Student: The target is a bacterial aspartyl/asparaginyl beta-hydroxylase domain-containing protein.

Target sequence: MQAPYRALEEIRTVLRRLRLPLDCDLAALRADLAAVAAQGWHAHFNTQYYDGEWSGIALRAQAHGRSPLYADPSCGEFSDTEAMRRCRYIPRFLAQLGCAIESVRFLKLAAGAGIREHRDPGLRFEDGVVRLHVPVYTHARVEFALGGERVPLAEGECWYLNFDLPHRIVNRGDSDRVHLVIDARVNAWVKDWFARLRAHAGC

Starting binder: NEYEKIKKEFEKYAKEFLKYFKKFQEKLAKSDSSSDSDKEKLEEDQKKAQKAQKNFKELMQKNKKEFLKPFKPILRFINLQGN

This is the structural model for those sequences.
């Protein structure tokens, strides 16, 4: 009883989502996507969660070859990939964030594909990490539900999304959905920034 | 006592995930994986890593966060690894 019931109280008190007022030059972001898309897309590791194609291009990632004994799994350094070096805009977009940037990826949910409802425990602001989404290409027939609520995301918007909550996505349209997806560590700057944004959004 | 039992379960699933995720990454990096045998071996490691991941995440959801602090770095690693 104890472990499941922490989730109910936490769901009521946790930050579910937050629109972030970052400057986004959508045309420049699309140019970066075009510059890297030819290198090919790699299927998402969690094949158990989706039907159709859910795939990505890494722009910033951890180095490979870490010890299998996980003596220090938190010490993985992140660095820009070769694909990021072809991006003229994304480094400038990321510079708006006053926190350590971990992974950066383009993620594609192809036409007709879907991601089944699941949770990613610990992937939330209150646990020290934020996953941000910037829709590069999306459309009205993409259905995104987060914590039981449908959430419309528009191209060029920047969102914090709490993926510790149950979520699912279905692309019922004829075109691909592509997001820029950023993982970053919470620090004092993020805490202060989110606090200011929450105070304004509370009305 | 109950904490130690839960801790051992976390450690078991973390070790399993790291073991099979590493094997998966090594096979992915070394092979163009066009043969059916190579694809089967890669998929076996991937599925074992996914099973360990699932078990670890379910254990996280069942337990108080205070008891889980030592395991946050491993969970972070699991959540970041997927491509």
């Amino acid at each position: 009883m104890q472990a499941p019931y922490r989730a109910l109280e936490e769901i009521r008190t946790v930050l579910r989502r937050l629109r972030l007022p970052l400057d986004c030059d959508l045309a420049a972001l699309r140019a970066d996507l075009a510059a890297v898309a030819a290198q090919g897309w790699h299927a998402h590791f969690n094949t158990q969660y989706y039907d159709g194609e859910w795939s990505g291009i890494a722009l910033r990632a951890q180095a490979h070859g870490r010890s299998p004994l996980y003596a220090d799994p938190s010490c993985g350094e992140f660095s820009d990939t070769e694909a990021m070096r072809r991006c003229r805009y994304i480094p400038r977009f990321l510079a708006q964030l006053g926190c350590a940037i971990e992974s950066v990826r383009f993620l594609k949910l192809a036409a007709g594909a879907g991601i089944r409802e699941h949770r990613d425990p610990g992937l939330r602001f209150e646990d020290g990490v934020v996953r941000l989404h910037v829709p590069v290409y999306t459309h009205a027939r993409v259905e995104f539900a987060l914590g039981g609520e449908r959430v419309p995301l528009a191209e060029g918007e920047c969102w914090y999304l709490n993926f510790d909550l149950p979520h699912r996505i279905v692309n019922r349209g004829d075109s691909d959905r592509v997001h820029l997806v950023i993982d970053a560590r919470v620090n004092a700057w993020v805490k202060d920034w989110f606090a200011r944004l929450r105070a304004h959004a509370g009305c | 006592n109950e904490y130690e039992k839960i801790k051992k379960e976390f450690e078991k699933y973390a070790k399993e995930f790291l073991k099979y995720f590493k094997k998966f990454q090594e096979k992915l990096a070394k092979s163009d994986s066009s043969s059916d045998s190579d694809k089967e071996k890669l998929e076996e490691d991937q599925k074992k890593a996914q099973k360990a991941q699932k078990n670890f995440k379910e254990l996280m959801q069942k337990n108080k966060k205070e008891f889980l602090k030592p395991f946050k770095p491993i969970l972070r690693f699991i959540n970041l690894q997927g491509n």

All structures and outcomes here are computed predictions, not experimental measurements.

What happens in the first step, with the binder changes Q50E/L75W?

Tutor: Predicted binding is weaker, so the starting design remains the running best. In binder helix 2, Q50 hydrogen-bonds to target T47, Q48 and the F45 backbone. E50 stays against that loop but loses the F45 bond, plausibly because glutamate lacks glutamine's amide donor. In helix 3, W75 lies against target G122 and D127, whereas leucine rests on target P121. Either change could be responsible.

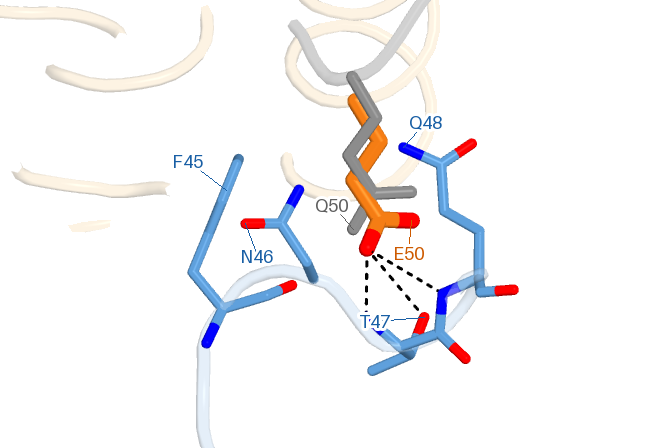
Q50E beside target F45, N46, T47 and Q48, with the old side chain gray, the new one orange and target residues blue. Each close-up shows one of several predicted models, with close polar atoms joined by dashes; a bond that most other predictions lack is treated as absent in the text.

Student: What about F24Y/F77V?

Tutor: Predicted binding is essentially unchanged, and neither is kept. Tyrosine preserves the aromatic contact that position 24, in binder helix 1, makes with target F45. In helix 3, phenylalanine and valine alike only graze target Q62, so there seems little to lose.

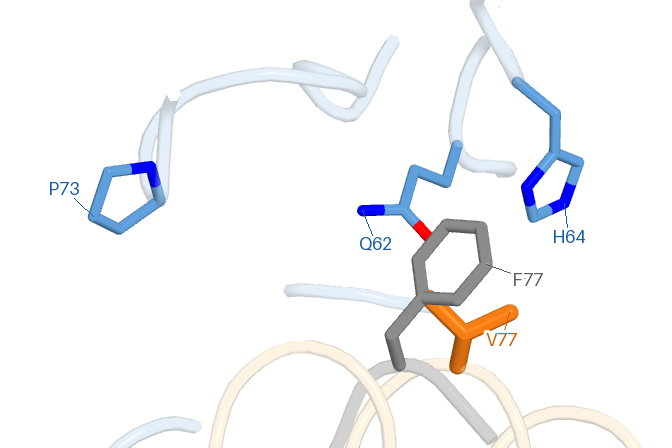
F77V near target Q62, H64 and P73.

Student: And K62M/F77P?

Tutor: This pair is predicted to diminish binding greatly. Binder K62, in helix 2, has no stable target contact beforehand, and the variant cannot be placed reliably, so its contacts are unknown. Since valine is tolerated at 77, proline disrupting helix 3 is a reasonable but unconfirmed explanation.

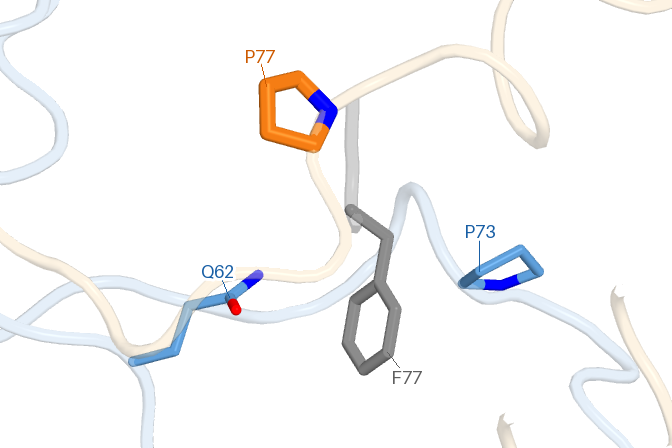
F77P overlaid on the earlier pose, near target Q62 and P73.

Student: How does K72R/N83Q fare?

Tutor: Predicted binding stays about level. In helix 3, R72 loses the lysine's hydrogen bond to the target D127 backbone. At the binder's tail, N83 only brushes the target, while the longer Q83 hydrogen-bonds to target H44, D120 and H167 and lies against R131. Gain and loss may offset each other.

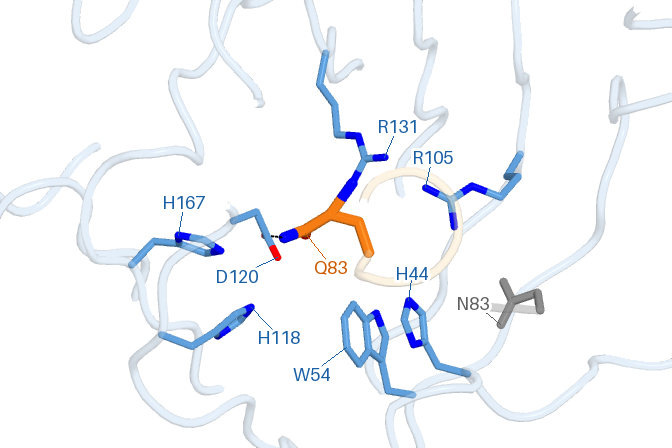
N83Q among target H44, D120, R131 and H167, with the old binder overlaid on the new pose.

Student: What if N83Q comes as F24Y/N83Q?

Tutor: There is no appreciable shift in predicted binding. Binder Y24 keeps the contact with target F45, and Q83 hydrogen-bonds to target H44, R105, H118, R131 and H167. Binder K72 is intact this time, which suggests that extra polar bonds at the tail add little, perhaps because they merely replace bonds to water.

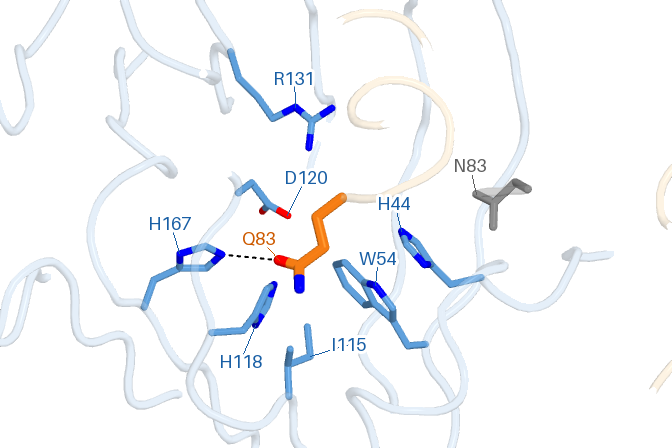
N83Q among target H44, H118, R131 and H167, with the old binder overlaid on the new pose.

Student: What does F21Y/A49N do?

Tutor: Predicted binding is much weaker. Binder F21 in helix 1 and A49 in helix 2 both sit against target F45. Y21 contacts target A71 instead, and although N49 still touches F45, binder F17 no longer does. Binder Q50 and Q53 also lose hydrogen bonds to target Q48. Added bulk and polarity probably disturb the hydrophobic pocket around the F45 ring.

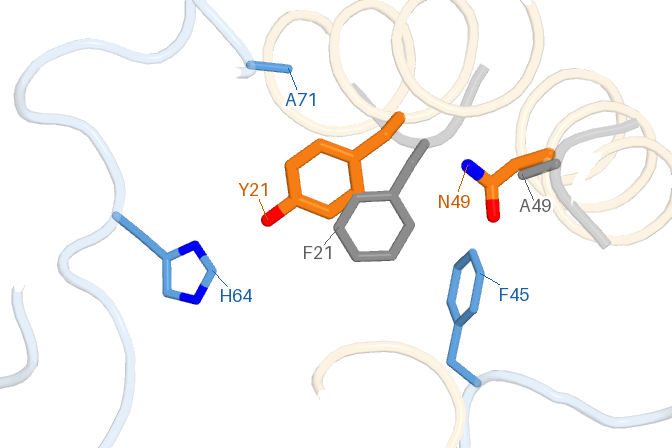
F21Y/A49N with target F45, H64 and A71.

Student: And the step with D36E/N83Q?

Tutor: It leaves predicted binding about the same. Binder position 36, in helix 2, makes no lasting target contact with either acid. Binder Q83 rests against target R131 and bonds through its backbone to target H44 and R105, again without evident benefit, so N83Q is not carried forward.

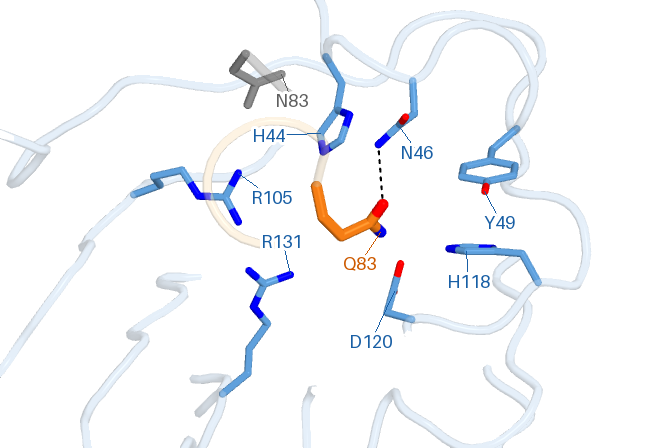
N83Q near target H44, R105 and R131, with the old binder overlaid on the new pose.

Student: How about A14W/L80E?

Tutor: These are predicted to diminish binding. In helix 1, A14W trades contact with target Y70 for P73. In helix 3, L80 lies against target F78 and D183, while E80 leaves both for target S103 and a backbone bond to R105. A carboxylate probably fits poorly near the target's acidic E102 and D183, though the tryptophan may contribute.

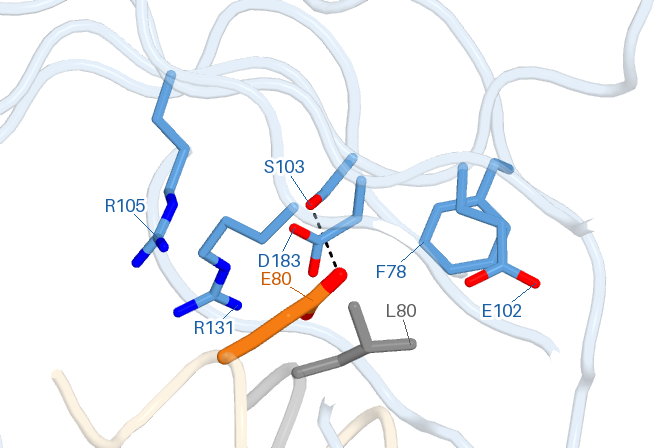
L80E among target F78, E102, S103, R105 and D183.

Student: What comes of Q61T/L80K?

Tutor: Predicted binding holds roughly steady. Binder K80 retains contact with target F78 and forms salt bridges with E102 and D183, so lysine appears to suit this acidic patch. However, binder R76 loses its own bridge to E102, T61 in helix 2 keeps target P121 but drops R119, and binder Q53 loses its hydrogen bonds. These effects may cancel, and neither change is kept.

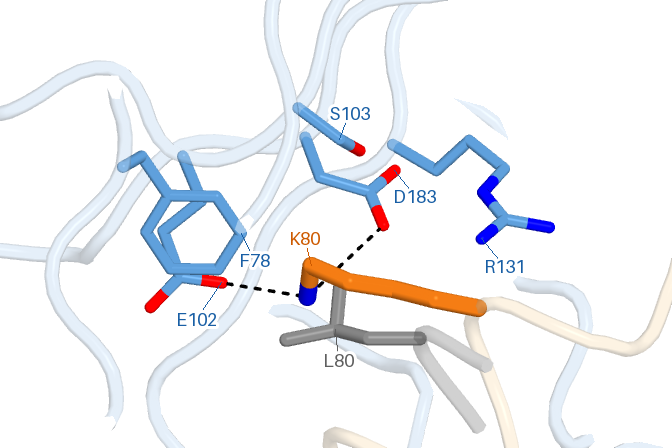
L80K among target F78, E102, S103 and D183.

Student: What is the result of F21G/R76W?

Tutor: Predicted binding is far weaker. Glycine removes the binder ring that meets target F45, and may loosen helix 1. In helix 3, W76 touches target Q62 and F78 but gives up arginine's salt bridge to target E102. A hydrophobic contact and a charge pair disappear together, so their costs cannot be separated.

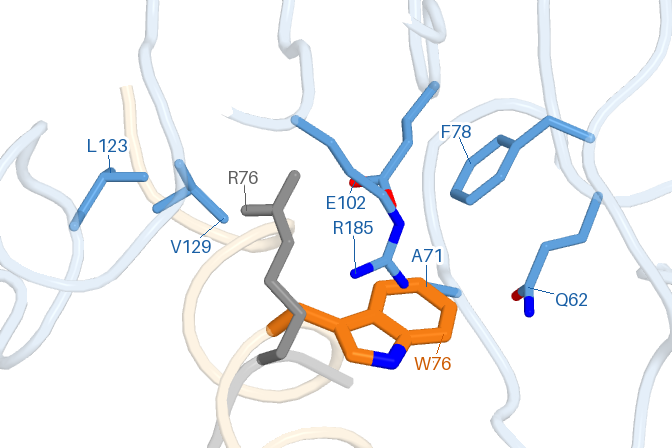
R76W with target Q62, F78, E102, V129 and R185.

Student: And K22A/K62Q?

Tutor: They make no real difference to predicted binding. Neither binder position, in helices 1 and 2 respectively, holds a steady target contact before or after, so these lysines appear dispensable for the interface.

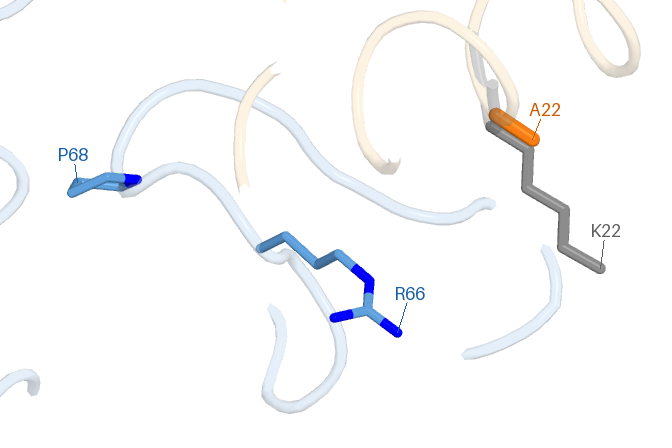
K22A with target R66 and P68.

Student: What happens with E11V/A49P?

Tutor: Binding is predicted to be weaker. In helix 1, E11V removes a glancing contact with target Y70. Binder P49 still touches target F45, so the contacts explain little. Proline lacks the backbone NH that a helix relies on, and may distort helix 2.

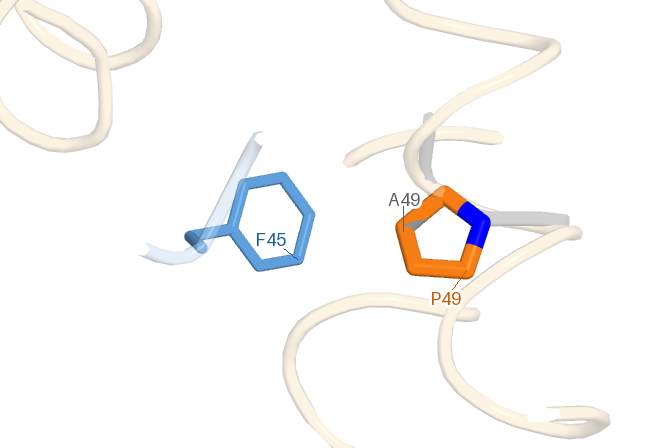
A49P beside target F45.

Student: How does K15L/Q46L compare with the running best?

Tutor: It is predicted to diminish binding sharply. Binder Q46, in helix 2, both touches target F45 and hydrogen-bonds to its backbone. Leucine keeps the touch but cannot supply the bond, and binder Q50 loses its bond to target Q48. In helix 1, L15 adds only a faint contact with target L69, making Q46L the likelier cause.

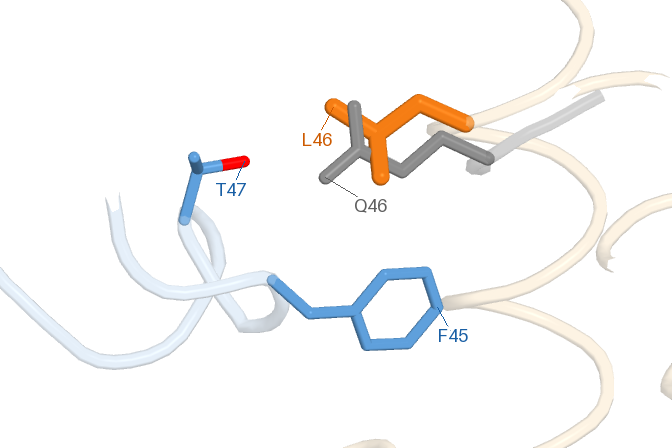
Q46L beside target F45 and T47.

Student: What about F17L/Q50G?

Tutor: Predicted binding weakens. In helix 1, L17 fails to reach target F45 as phenylalanine does. Binder G50 replaces glutamine's network along target F45, T47 and Q48 with a backbone bond to N46. The binder also shifts position, perhaps because both helices lose some grip on this loop.

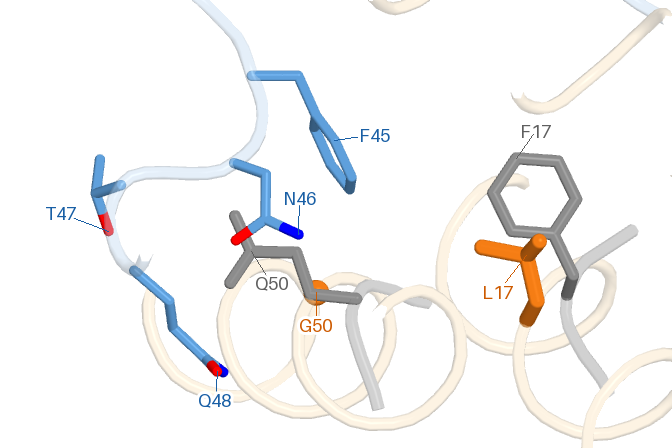
F17L/Q50G with target F45, N46, T47 and Q48.

Student: And A49G/Q53M?

Tutor: This pair is predicted to boost binding, and the variant becomes the running best. In helix 2, Q53's hydrogen bonds to target N46 and Q48 give way to M53 packing against F45 and N46, while G49 now hardly meets F45. Binder Q50 moves its contacts from target F45 toward N46 and T47, and binder L18 gains target P73. Flexible, nonpolar methionine may cover the F45 ring better, with glycine making room, but neither change is tested alone.

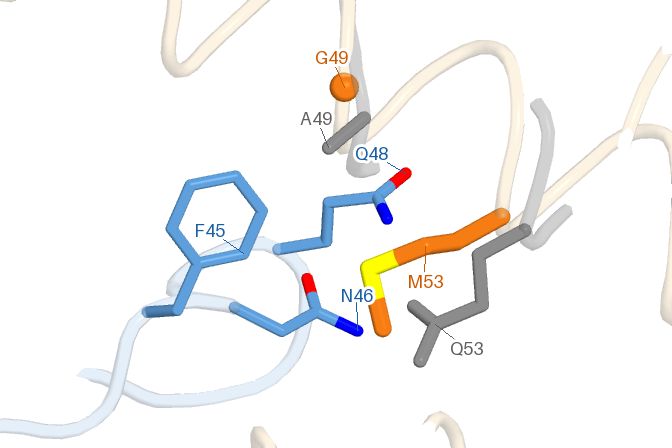
A49G/Q53M beside target F45, N46 and Q48.

Student: With those carried forward, what does F24Y/K65R do?

Tutor: Predicted binding is stronger, and both join the running best. Binder Y24 maintains the contact with target F45. In helix 2, K65 bridges to target D127 and D164 but sits near the positive R124. R65 leaves those residues and approaches target R6, also positive. Binder K64 picks up the D127 bridge, along with the proximity to R124, and binder K57 gains a hydrogen bond to the target R119 backbone. F24Y appears neutral in earlier pairs, which points toward K65R and this rearrangement, although the background now differs.

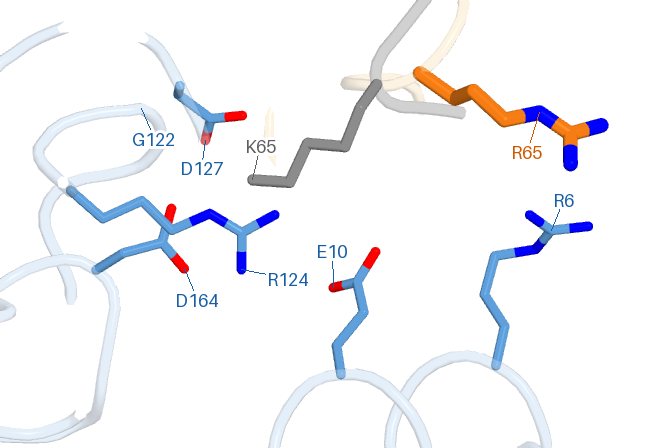
K65R with target R6, R124, D127 and D164.

Student: What does F21N/E26S do on that background?

Tutor: Predicted binding is much weaker, so both are dropped. Binder position 26, in helix 1, has no stable target contact either way. Binder N21 still touches target F45, but a small polar amide is probably a poor substitute for an aromatic ring. Farther away, binder K64 loses its bridges to target D127 and D164, and binder R65 nears the target's positive R119 and R124.

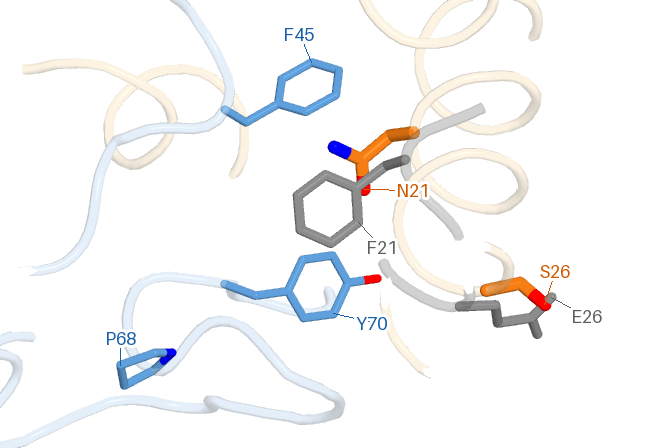
F21N/E26S with target F45, P68 and Y70.

Student: Which design is best overall?

Tutor: The one carrying F24Y/A49G/Q53M/K65R. Its predicted binding is far stronger than the starting design's, and its interface is modelled with confidence.

Final binder: NEYEKIKKEFEKYAKEFLKYFKKYQEKLAKSDSSSDSDKEKLEEDQKKGQKAMKNFKELMQKNKREFLKPFKPILRFINLQGN

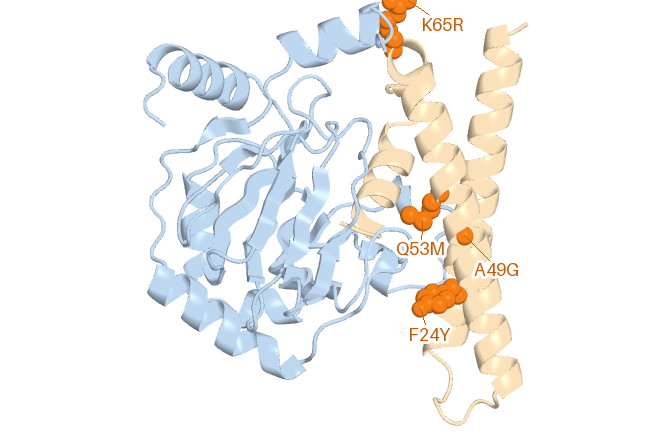
The whole final complex, with the target pale blue, the binder pale orange and side chains that differ from the start as orange spheres.

Student: So what does this target want from a binder?

Tutor: The predictions favor a hydrophobic pocket around target F45, built from binder F17, F21, an aromatic ring at 24, and M53 paired with a small residue at 49. At its edge, they favor glutamines at binder 46 and 50, hydrogen-bonding to the same target loop.

Around target P121, they favor packing from binder K57, M60, Q61 and L75, plus a hydrogen bond from N79. Basic binder side chains meet the target's acids: K57 with D120, K64 with D127 and D164, and R76 with E102. Arginine at binder 65 accompanies that arrangement. Binder position 80 accepts leucine or lysine against target F78, while extra hydrogen bonds at the tail bring no clear gain.

Because the changes come in pairs, the cautions are inferences. The predictions disfavor proline within the helices, an acid at binder 80, and loss of the glutamines at 46 and 50. Most consistently, they disfavor replacing binder F21: every step that does so has much weaker predicted binding.